# Nanobody replacements against a Caulobacterales pyrimidine 5'-nucleotidase

The target was pyrimidine 5'-nucleotidase from Caulobacterales, possibly a single domain of it.

Target sequence: MPDTLSSADLRHVDHWLFDLDDTLYPAETELMDLIRERIGAFIVKVTGLPWEEASQLQRGWLLQHGATLPGVLVDYDIAPAEFLDFVHDVPLDKVPRDPELDAILNILPGRKYVFTNGSAAHAERLLDHIGIADRFEGVFHLEAADLIPKPHPQTYAKMIAHFGIAPTASVFFEDSEKNLEHAAELGMTTVLVGPHAERSTAPHVQYRTHHLTPFLRAAAVKELAR

Starting nanobody, numbered sequentially like the target: QVQLVESGGGLVQPGGSLRLSCAASGFNFIIYDMNWVRQPPGKGLEWVSDIDVFGGDTTYADSVEGRFTIIRDNDKKMVYLQMTSLKTEDTAVYYCARGKFDAYGIYRGYEFDYEGQGTQVTVSS

Modelled complex:
Amino acid sequence: MPDTLSSADLRHVDHWLFDLDDTLYPAETELMDLIRERIGAFIVKVTGLPWEEASQLQRGWLLQHGATLPGVLVDYDIAPAEFLDFVHDVPLDKVPRDPELDAILNILPGRKYVFTNGSAAHAERLLDHIGIADRFEGVFHLEAADLIPKPHPQTYAKMIAHFGIAPTASVFFEDSEKNLEHAAELGMTTVLVGPHAERSTAPHVQYRTHHLTPFLRAAAVKELAR
Amino acid sequence: QVQLVESGGGLVQPGGSLRLSCAASGFNFIIYDMNWVRQPPGKGLEWVSDIDVFGGDTTYADSVEGRFTIIRDNDKKMVYLQMTSLKTEDTAVYYCARGKFDAYGIYRGYEFDYEGQGTQVTVSS
């Protein structure tokens, strides 16, 4: 495929926001599959239900609360950290270090931030493993959002206030079309990342790329030429 | 490794019927929603149908509702799309796709993370 960023213009961007999972590392690592299995295992553990009933309960929580954790907290006496520590307890050996991404993030002008539905501990561990932790001004994680995840609009408002950013001078990289919709409404430039990104027809997605690093490399070249 | 293998496509006249099959392997099939999506000639992907983990909750695109039926068999790790009253507009490559949700079990609607190589359905007069 030709470079999909040949027409991309990111010269207005002062704030570079990145989702973590399946965005700052390739979805092909399948790390998210391990986490999803741990979520199912946690629900079985705390509920005592067979897998099928636990799965239906989880779906009910997703429909009612938008996420598993709020549902668990309504019905069961557990600390949020108990859930988060359990579900993120997965091996990282299939996630590669990425020195090219580290170098590119270093030379891109502006500030870089992580905006994730993951926990603080998960983000720290994963960014250190990839070798890019020092490139970010900060991480807006699930705990900072008071456990209210993307795509809830208040989560974006909290993140914007937390970092002190202007949405119209921002770009947001995400593997989920749903998580880009409100960002687009706020005036952020939106980039869909991942193996299915090029097939997206969502009107709120401005740019599409399978691989993050080539997209950022071309953006860095364009920034330096201005 | 996740594998989804579609079959059952072919050439059919308008008003005809076909049944597509999808064989799943390499993952815990029974905890994922499954989808059919399609790509008409020269167009992007269109979502067609979704079936939940137990097979009881199905949804369909308006353009196929009443004509297509999605079915899953968890014992055989199979998904089917029974298509009837086919129209020329149904001509497309049809893909079986695994439903996607994030690290916290947040449902992501019609998003998917894996698809097969597809099977061609051609409806021509």
């Amino acid at each position: 495929m030709p470079d999909t960023l040949s027409s991309a213009d990111l010269r207005h961007v002062d704030h570079w926001l990145f989702d973590l999972d399946d965005t700052l590392y390739p979805a092909e690592t399948e790390l998210m599959d391990l986490i999803r299995e741990r979520i199912g295992a946690f629900i079985v553990k705390v509920t005592g239900l067979p897998w099928e009933e636990a799965s239906q309960l989880q779906r009910g929580w997703l429909l009612q609360h938008g996420a598993t954790l709020p549902g668990v907290l309504v019905d069961y006496d557990i600390a949020p950290a108990e859930f988060l520590d359990f579900v993120h307890d997965v091996p990282l050996d299939k996630v590669p270090r990425d020195p090219e991404l580290d170098a590119i993030l270093n030379i891109l002008p502006g500030r870089k931030y992580v905006f994730t539905n993951g926990s603080a501990a998960h983000a720290e561990r994963l960014l250190d493993h990839i070798g890019i932790a020092d490139r970010f001004e900060g991480v807006f994680h699930l705990e900072a959002a008071d456990l209210i995840p993307k795509p809830h609009p208040q989560t974006y408002a909290k993140m914007i206030a937390h970092f002190g950013i202007a949405p119209t001078a921002s770009v947001f990289f995400e593997d989920s079309e749903k998580n880009l919709e409100h960002a687009a409404e706020l005036g952020m430039t939106t980039v869909l990342v991942g193996p299915h990104a090029e097939r997206s027809t969502a009107p709120h997605v401005q740019y599409r790329t399978h691989h993050l690093t080539p997209f950022l490399r071309a953006a860095a070249v364009k920034e330096l030429a201005r | 490794q996740v594998q989804l293998v579609e079959s059952g496509g072919g050439l059919v006249q308008p008003g005809g019927s076909l049944r597509l099959s999808c064989a799943a392997s390499g993952f815990n099939f029974i905890i994922y929603d499954m989808n059919w999506v399609r790509q008409p000639p020269g167009k992007g992907l269109e979502w067609v149908s979704d079936i939940d983990v137990f097979g009881g909750d199905t949804t369909y695109a308006d353009s196929v509702e009443g004509r297509f039926t999605i079915i899953r068999d968890n014992d055989k790790k199979m998904v089917y799309l029974q298509m009837t009253s086919l129209k020329t507009e149904d001509t497309a490559v049809y893909y079986c796709a695994r439903g996607k949700f994030d690290a916290y079990g947040i449902y992501r609607g019609y998003e998917f993370d894996y698809e097969g190589q597809g099977t061609q359905v051609t409806v021509s007069s």

All structures and effects on binding described here came from computation, and none was measured.

## The CDR3 loop and its CDR1 neighbors

The first mutant carried Arg98→Lys/Ala103→Tyr. In the starting nanobody, which served as the reference, Arg98 formed a salt bridge with target Asp33, and Ala103 lay against target Met32 and Ile35. Predicted affinity was lower. The mutant could not be placed reliably on the target, so its contacts were unknown. Tyrosine may have been too bulky beside that target helix, although the shorter reach of lysine could also have mattered.

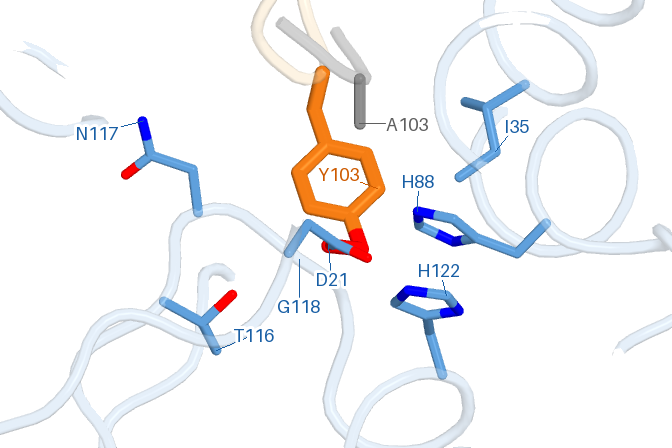
Ala103→Tyr, with the old side chain in gray, the new one in orange, and target residues including Ile35, His88 and Asn117 in blue. In every panel, a dashed line is a polar contact in that particular model; only those that persist from model to model count as bonds in the text.

Ile30→Tyr/Asp113→Ile changed a binder isoleucine that grazed target Trp51 and an aspartate that sat near the like-charged target Asp33 while making a backbone hydrogen bond to target His196. The pair scored below the reference. No dependable complex emerged to explain why, but any relief of charge repulsion was apparently insufficient.

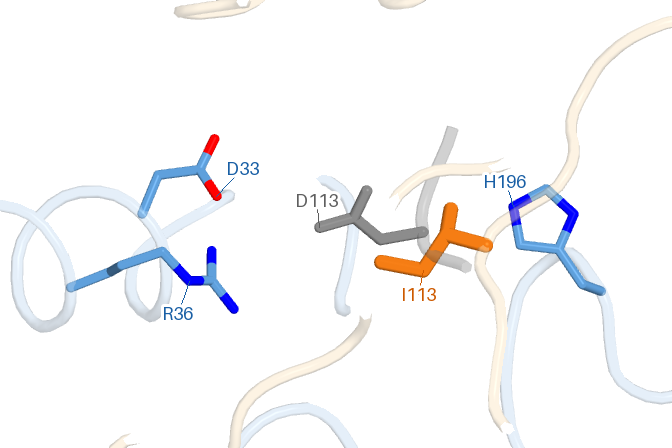
Asp113→Ile beside target Asp33, Arg36 and His196.

Arg98→Trp/Ile106→Asp replaced the arginine paired with target Asp33 and an isoleucine resting on target Gly66, Ala67 and Pro149. The combination was computed to be unfavorable. Its binding geometry was uncertain. A carboxylate would plausibly pay a price for shedding water against those uncharged loop residues, and tryptophan could not preserve a salt bridge, but the effects were not separable.

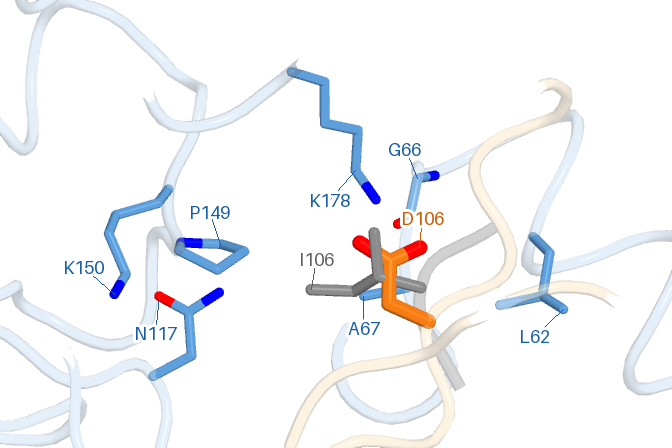
Ile106→Asp among target residues including Gly66, Ala67 and Pro149.

In Tyr32→Ala/Phe112→Leu, the original binder rings leaned on target Arg36 and His196, respectively. The result was a predicted loss. The model gave no trustworthy arrangement, though smaller aliphatic side chains may have lacked the flat surface that suits packing against arginine and histidine.

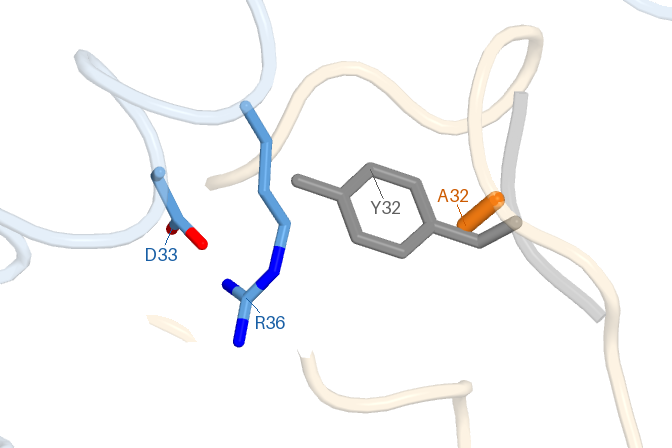
Tyr32→Ala with target Asp33 and Arg36.

## The center of CDR3

Next came Tyr104→Asn/Arg108→Tyr. Binder Tyr104 touched target Leu84, His88, Asn117 and Gly118, with hydrogen bonds to His88 and the Ser119 backbone. Binder Arg108 formed a salt bridge with target Asp175 and a hydrogen bond with Ser176. Predicted affinity was essentially unchanged, and the starting design remained the reference.

The new Asn104 made backbone-mediated hydrogen bonds with target Thr68 and Asn117. Binder Tyr108 lay against target Gly66, Pro151 and Lys178, hydrogen bonding to the glycine and lysine. Elsewhere, binder Asn28 gained a hydrogen bond to target Glu37. The new interactions probably offset those given up.

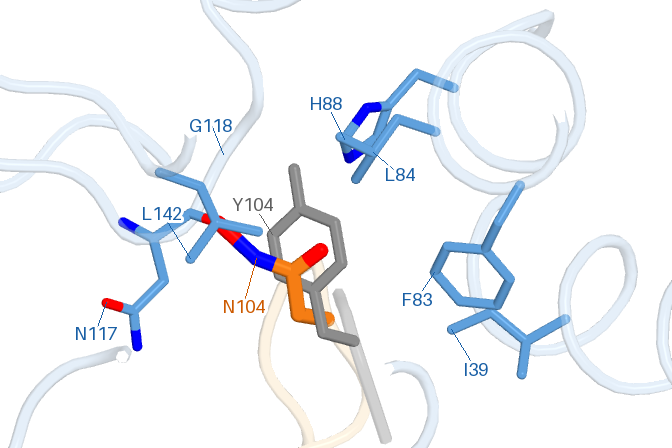
Tyr104→Asn with target residues including Leu84, His88 and Asn117.

Lys100→Asn/Phe101→Tyr altered a binder lysine salt-bridged to target Asp175 and a phenylalanine in contact with target Arg36. This mutant scored far above the reference and took its place, so both replacements were carried forward.

The nanobody shifted on the target. Its Asn100 had no consistent partner, while Tyr101 made a backbone hydrogen bond to target Arg36 and rested against Leu62. Binder Asn28, Tyr32 and Ala103 gained contacts with target Glu37, Asp33 and Arg36, respectively, and the bridge from binder Arg98 to target Asp33 disappeared. Better seating along this target helix may have outweighed the lost salt bridges, whose attraction is often offset by the cost of desolvating charges. Neither replacement could be credited alone.

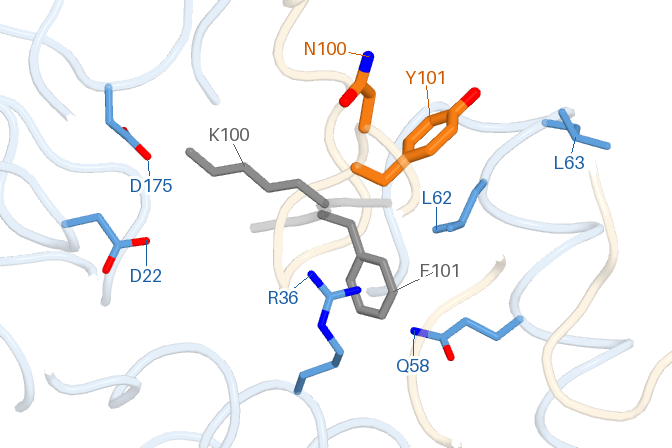
Lys100→Asn/Phe101→Tyr with target residues including Arg36, Leu62 and Asp175.

## CDR1, CDR2 and the nonpolar residues of CDR3

Ile30→Asn/Ile31→Leu/Ile106→Pro was built on the new reference. There, binder Ile30 had no stable contact, Ile31 lay along target Asp33, Arg36 and Glu37, and binder Ile106 touched target Ala67 and Pro149. The replacements were predicted to weaken binding greatly. No reliable structure of the complex resulted. Proline restricts the backbone and removes an amide hydrogen, so it may have distorted CDR3.

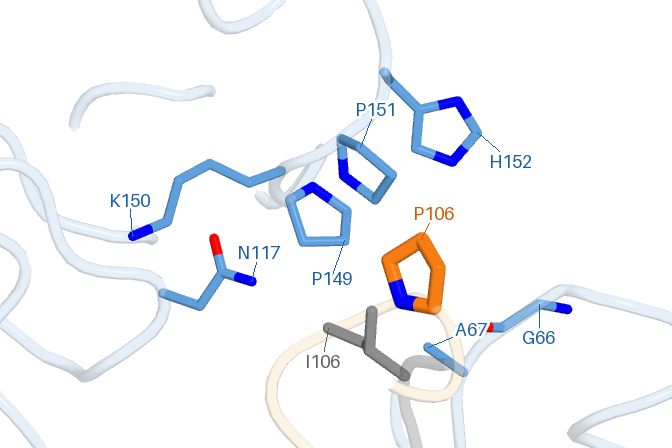
Ile106→Pro near target residues including Ala67, Pro149 and His152.

Ile31→Leu/Ala103→Leu combined the same replacement beside target Asp33, Arg36 and Glu37 with a change to the alanine touching target Met32, Ile35 and Arg36. Predicted affinity was much lower, and the new contacts could not be assigned. As with the earlier tyrosine, crowding at binder position 103 was a reasonable suspicion.

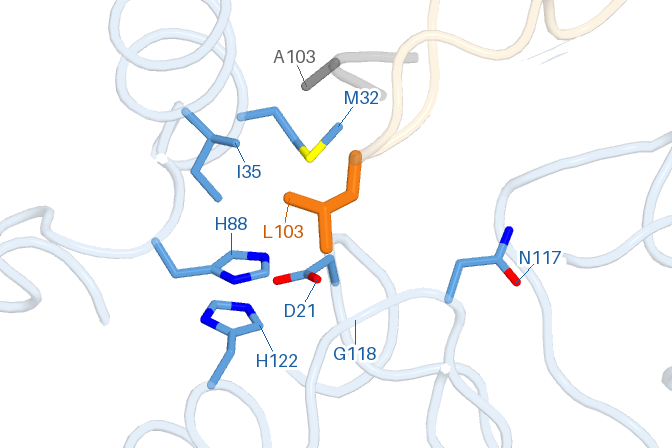
Ala103→Leu with target residues including Met32, Ile35 and His88.

Asn28→Ser/Ile30→Asn/Ile106→Pro involved the binder asparagine hydrogen bonded to target Glu37, the unengaged binder Ile30, and the isoleucine against target Ala67 and Pro149. A large predicted loss followed. The nanobody's placement was again uncertain, and the recurring replacements at positions 30 and 106 suggested a shared cause.

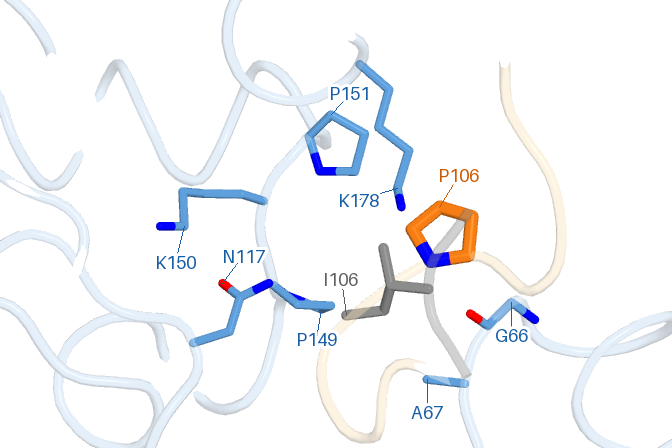
Ile106→Pro with target residues including Gly66, Pro149 and Lys178.

Ile30→Asn/Val53→Asn/Ile106→Pro changed the same isoleucines together with a CDR2 valine that only brushed target Ser55. It scored far below the reference, without a credible binding geometry. Binder Asn30 and Pro106 always appeared together, so their effects could not be distinguished, even though proline offered the readier chemical explanation.

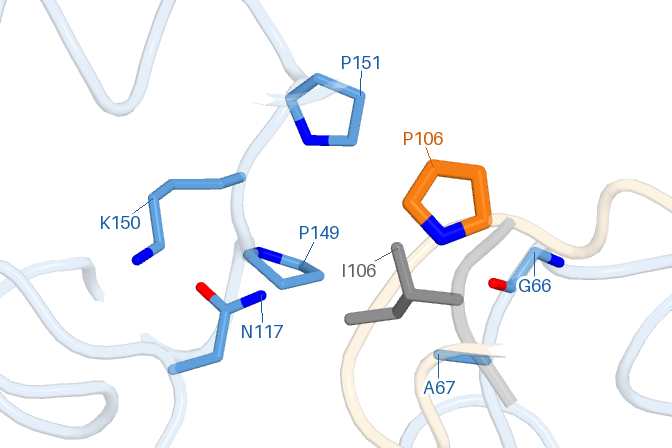
Ile106→Pro beside target residues including Ala67, Asn117 and Pro149.

Asn28→Ser/Ile31→Leu/Val53→Asn joined replacements in CDR1 and CDR2. The original asparagine hydrogen bonded to target Glu37, the isoleucine touched target Asp33, Arg36 and Glu37, and the valine made marginal contact with target Ser55. Predicted affinity was higher, and this mutant became the reference with all three replacements.

Binder Ser28 hydrogen bonded to target Asp33 and Glu37, also reaching Asp33 through its backbone. Binder Leu31 lay against target Arg36, Glu37 and Trp51, and binder Asn53 hydrogen bonded to target Ser55. In addition, binder Ile30 settled against target Trp51, and binder Val2 against target Glu30. A small hydroxyl probably suited the acidic helix face, leucine the indole, and an amide the target serine, although no single contribution was isolated. Each replacement had earlier appeared in a mutant with a large predicted loss, which pointed toward the accompanying changes as the cause of those losses.

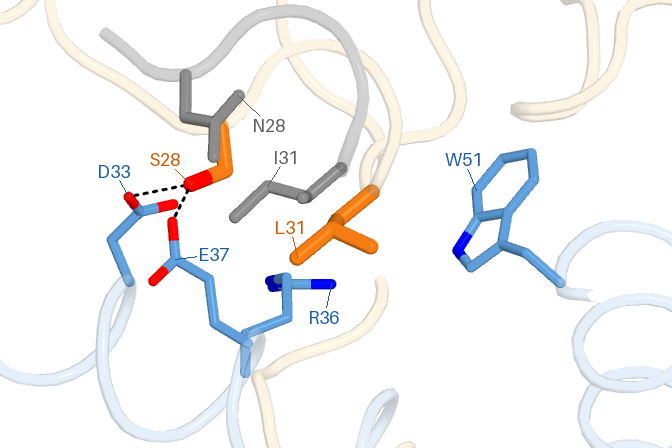
Asn28→Ser/Ile31→Leu with target Asp33, Arg36, Glu37 and Trp51.

## The tip and base of CDR3 and the polar rim

In Gly105→Ser/Asp113→Glu, the binder glycine had skimmed target Leu62, Gly66, Ala67 and Thr68, and the aspartate had rested on target His196. The pair was computed to be strongly unfavorable.

Binder Ser105 touched target Ala67, and binder Glu113 kept the contact with target His196. Some packing was gained elsewhere, but binder Ser28 lost its hydrogen bonds to target Asp33, and binder Val2 left target Glu30. The local contacts did not explain so large an effect. A side chain in place of glycine may have nudged the loop and altered the fit farther away.

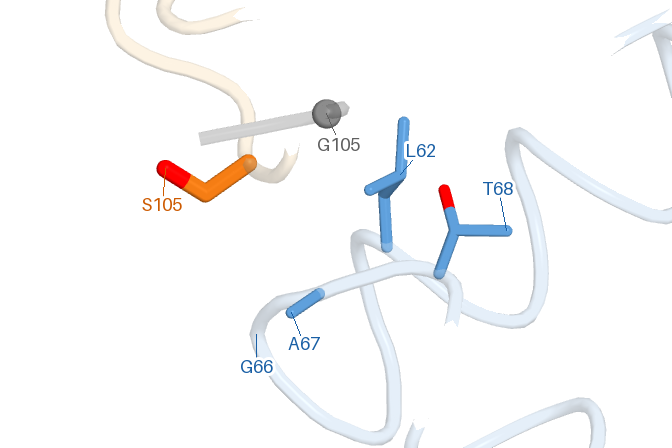
Gly105→Ser with target Leu62, Gly66, Ala67 and Thr68.

Ser28→Asn/Asn53→Gln/Ala103→Ile changed the serine bonded to target Asp33 and Glu37, the asparagine bonded to target Ser55, and the alanine against target Arg36. Predicted affinity was far lower, and no well-defined complex was obtained. All three side chains had grown, so misaligned hydrogen bonds or crowding by the branched isoleucine could have been responsible.

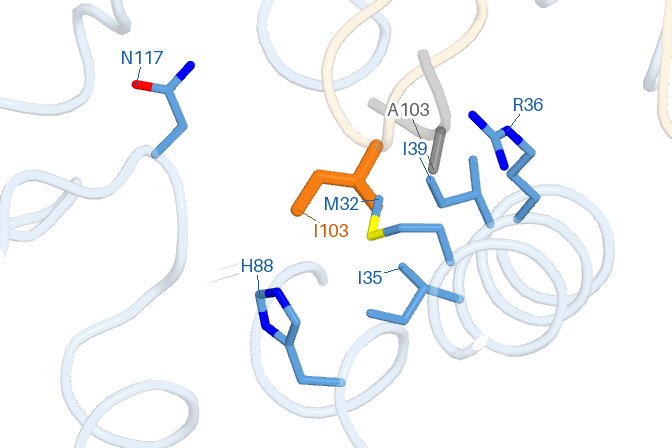
Ala103→Ile among target residues including Met32, Ile35 and Arg36.

Ala103→Leu/Gly109→Tyr/Tyr114→Asp replaced the alanine beside target Arg36, a glycine just within reach of target Lys178, and a tyrosine that both lay against and hydrogen bonded to target Arg199. The set was predicted to weaken binding sharply. Its contacts remained unresolved. Aspartate might have attracted the arginine, but the missing aromatic surface or the bulk added at the small residues may have cost more.

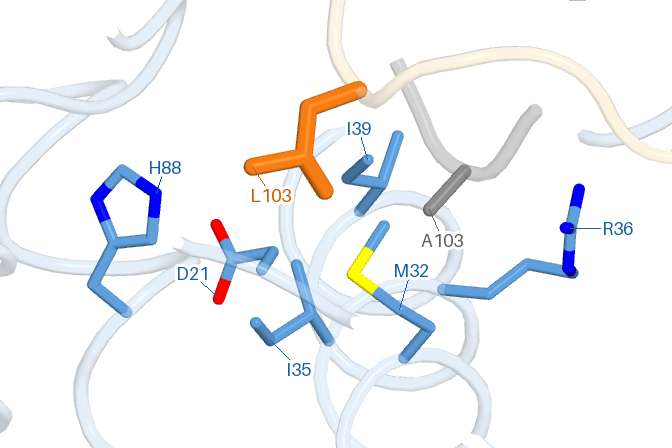
Ala103→Leu with target residues including Ile35, Arg36 and Ile39.

## The whole interface

The best design carried Asn28→Ser/Ile31→Leu/Val53→Asn/Lys100→Asn/Phe101→Tyr. Its predicted affinity was far higher than that of the starting nanobody, and its interface was modelled with confidence.

Final sequence: QVQLVESGGGLVQPGGSLRLSCAASGFSFILYDMNWVRQPPGKGLEWVSDIDNFGGDTTYADSVEGRFTIIRDNDKKMVYLQMTSLKTEDTAVYYCARGNYDAYGIYRGYEFDYEGQGTQVTVSS

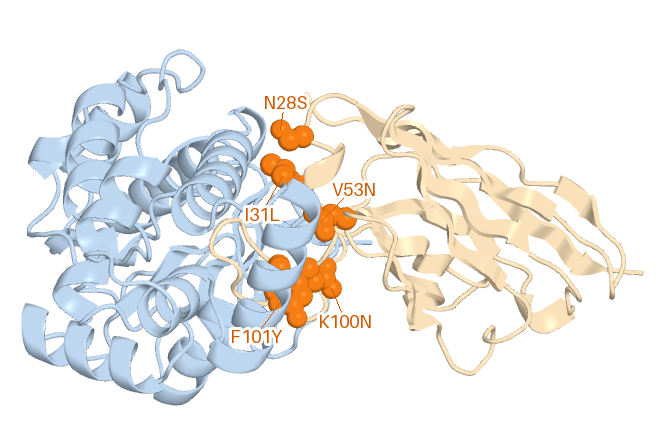
The final complex, with the target in pale blue, the binder in pale orange, and side chains that differ from the start as orange spheres.

The predictions favored a binder seated along the target helix bearing Asp33, Arg36 and Glu37. On the binder, this meant a small hydrogen-bond donor at 28, aliphatic side chains at 30 and 31 against target Trp51, and tyrosine at 32. Neutral Asn100 with Tyr101 was favored as a pair, and the short amide of Asn53 matched target Ser55.

Retained residues carried much of the remaining modelled interface. Binder Tyr104 lay among target Met32, Ile35, Ile39, His88 and Asn117, binder Ile106 met target Pro149, and binder Tyr114 engaged target Arg199. Binder Asp33, Arg98 and Arg108 formed salt bridges with target Arg59, Glu30 and Asp175, respectively, although positions 104 and 108 had tolerated a joint change in the starting design.

The predictions argued for keeping binder Ala103 small, since every mutant that enlarged it scored below its reference. They also disfavored combinations that put aspartate or proline at 106, replaced Ile30, or added side chains at Gly105 or Gly109. Because every mutant carried several replacements, these preferences were firmer for the combinations than for any single position.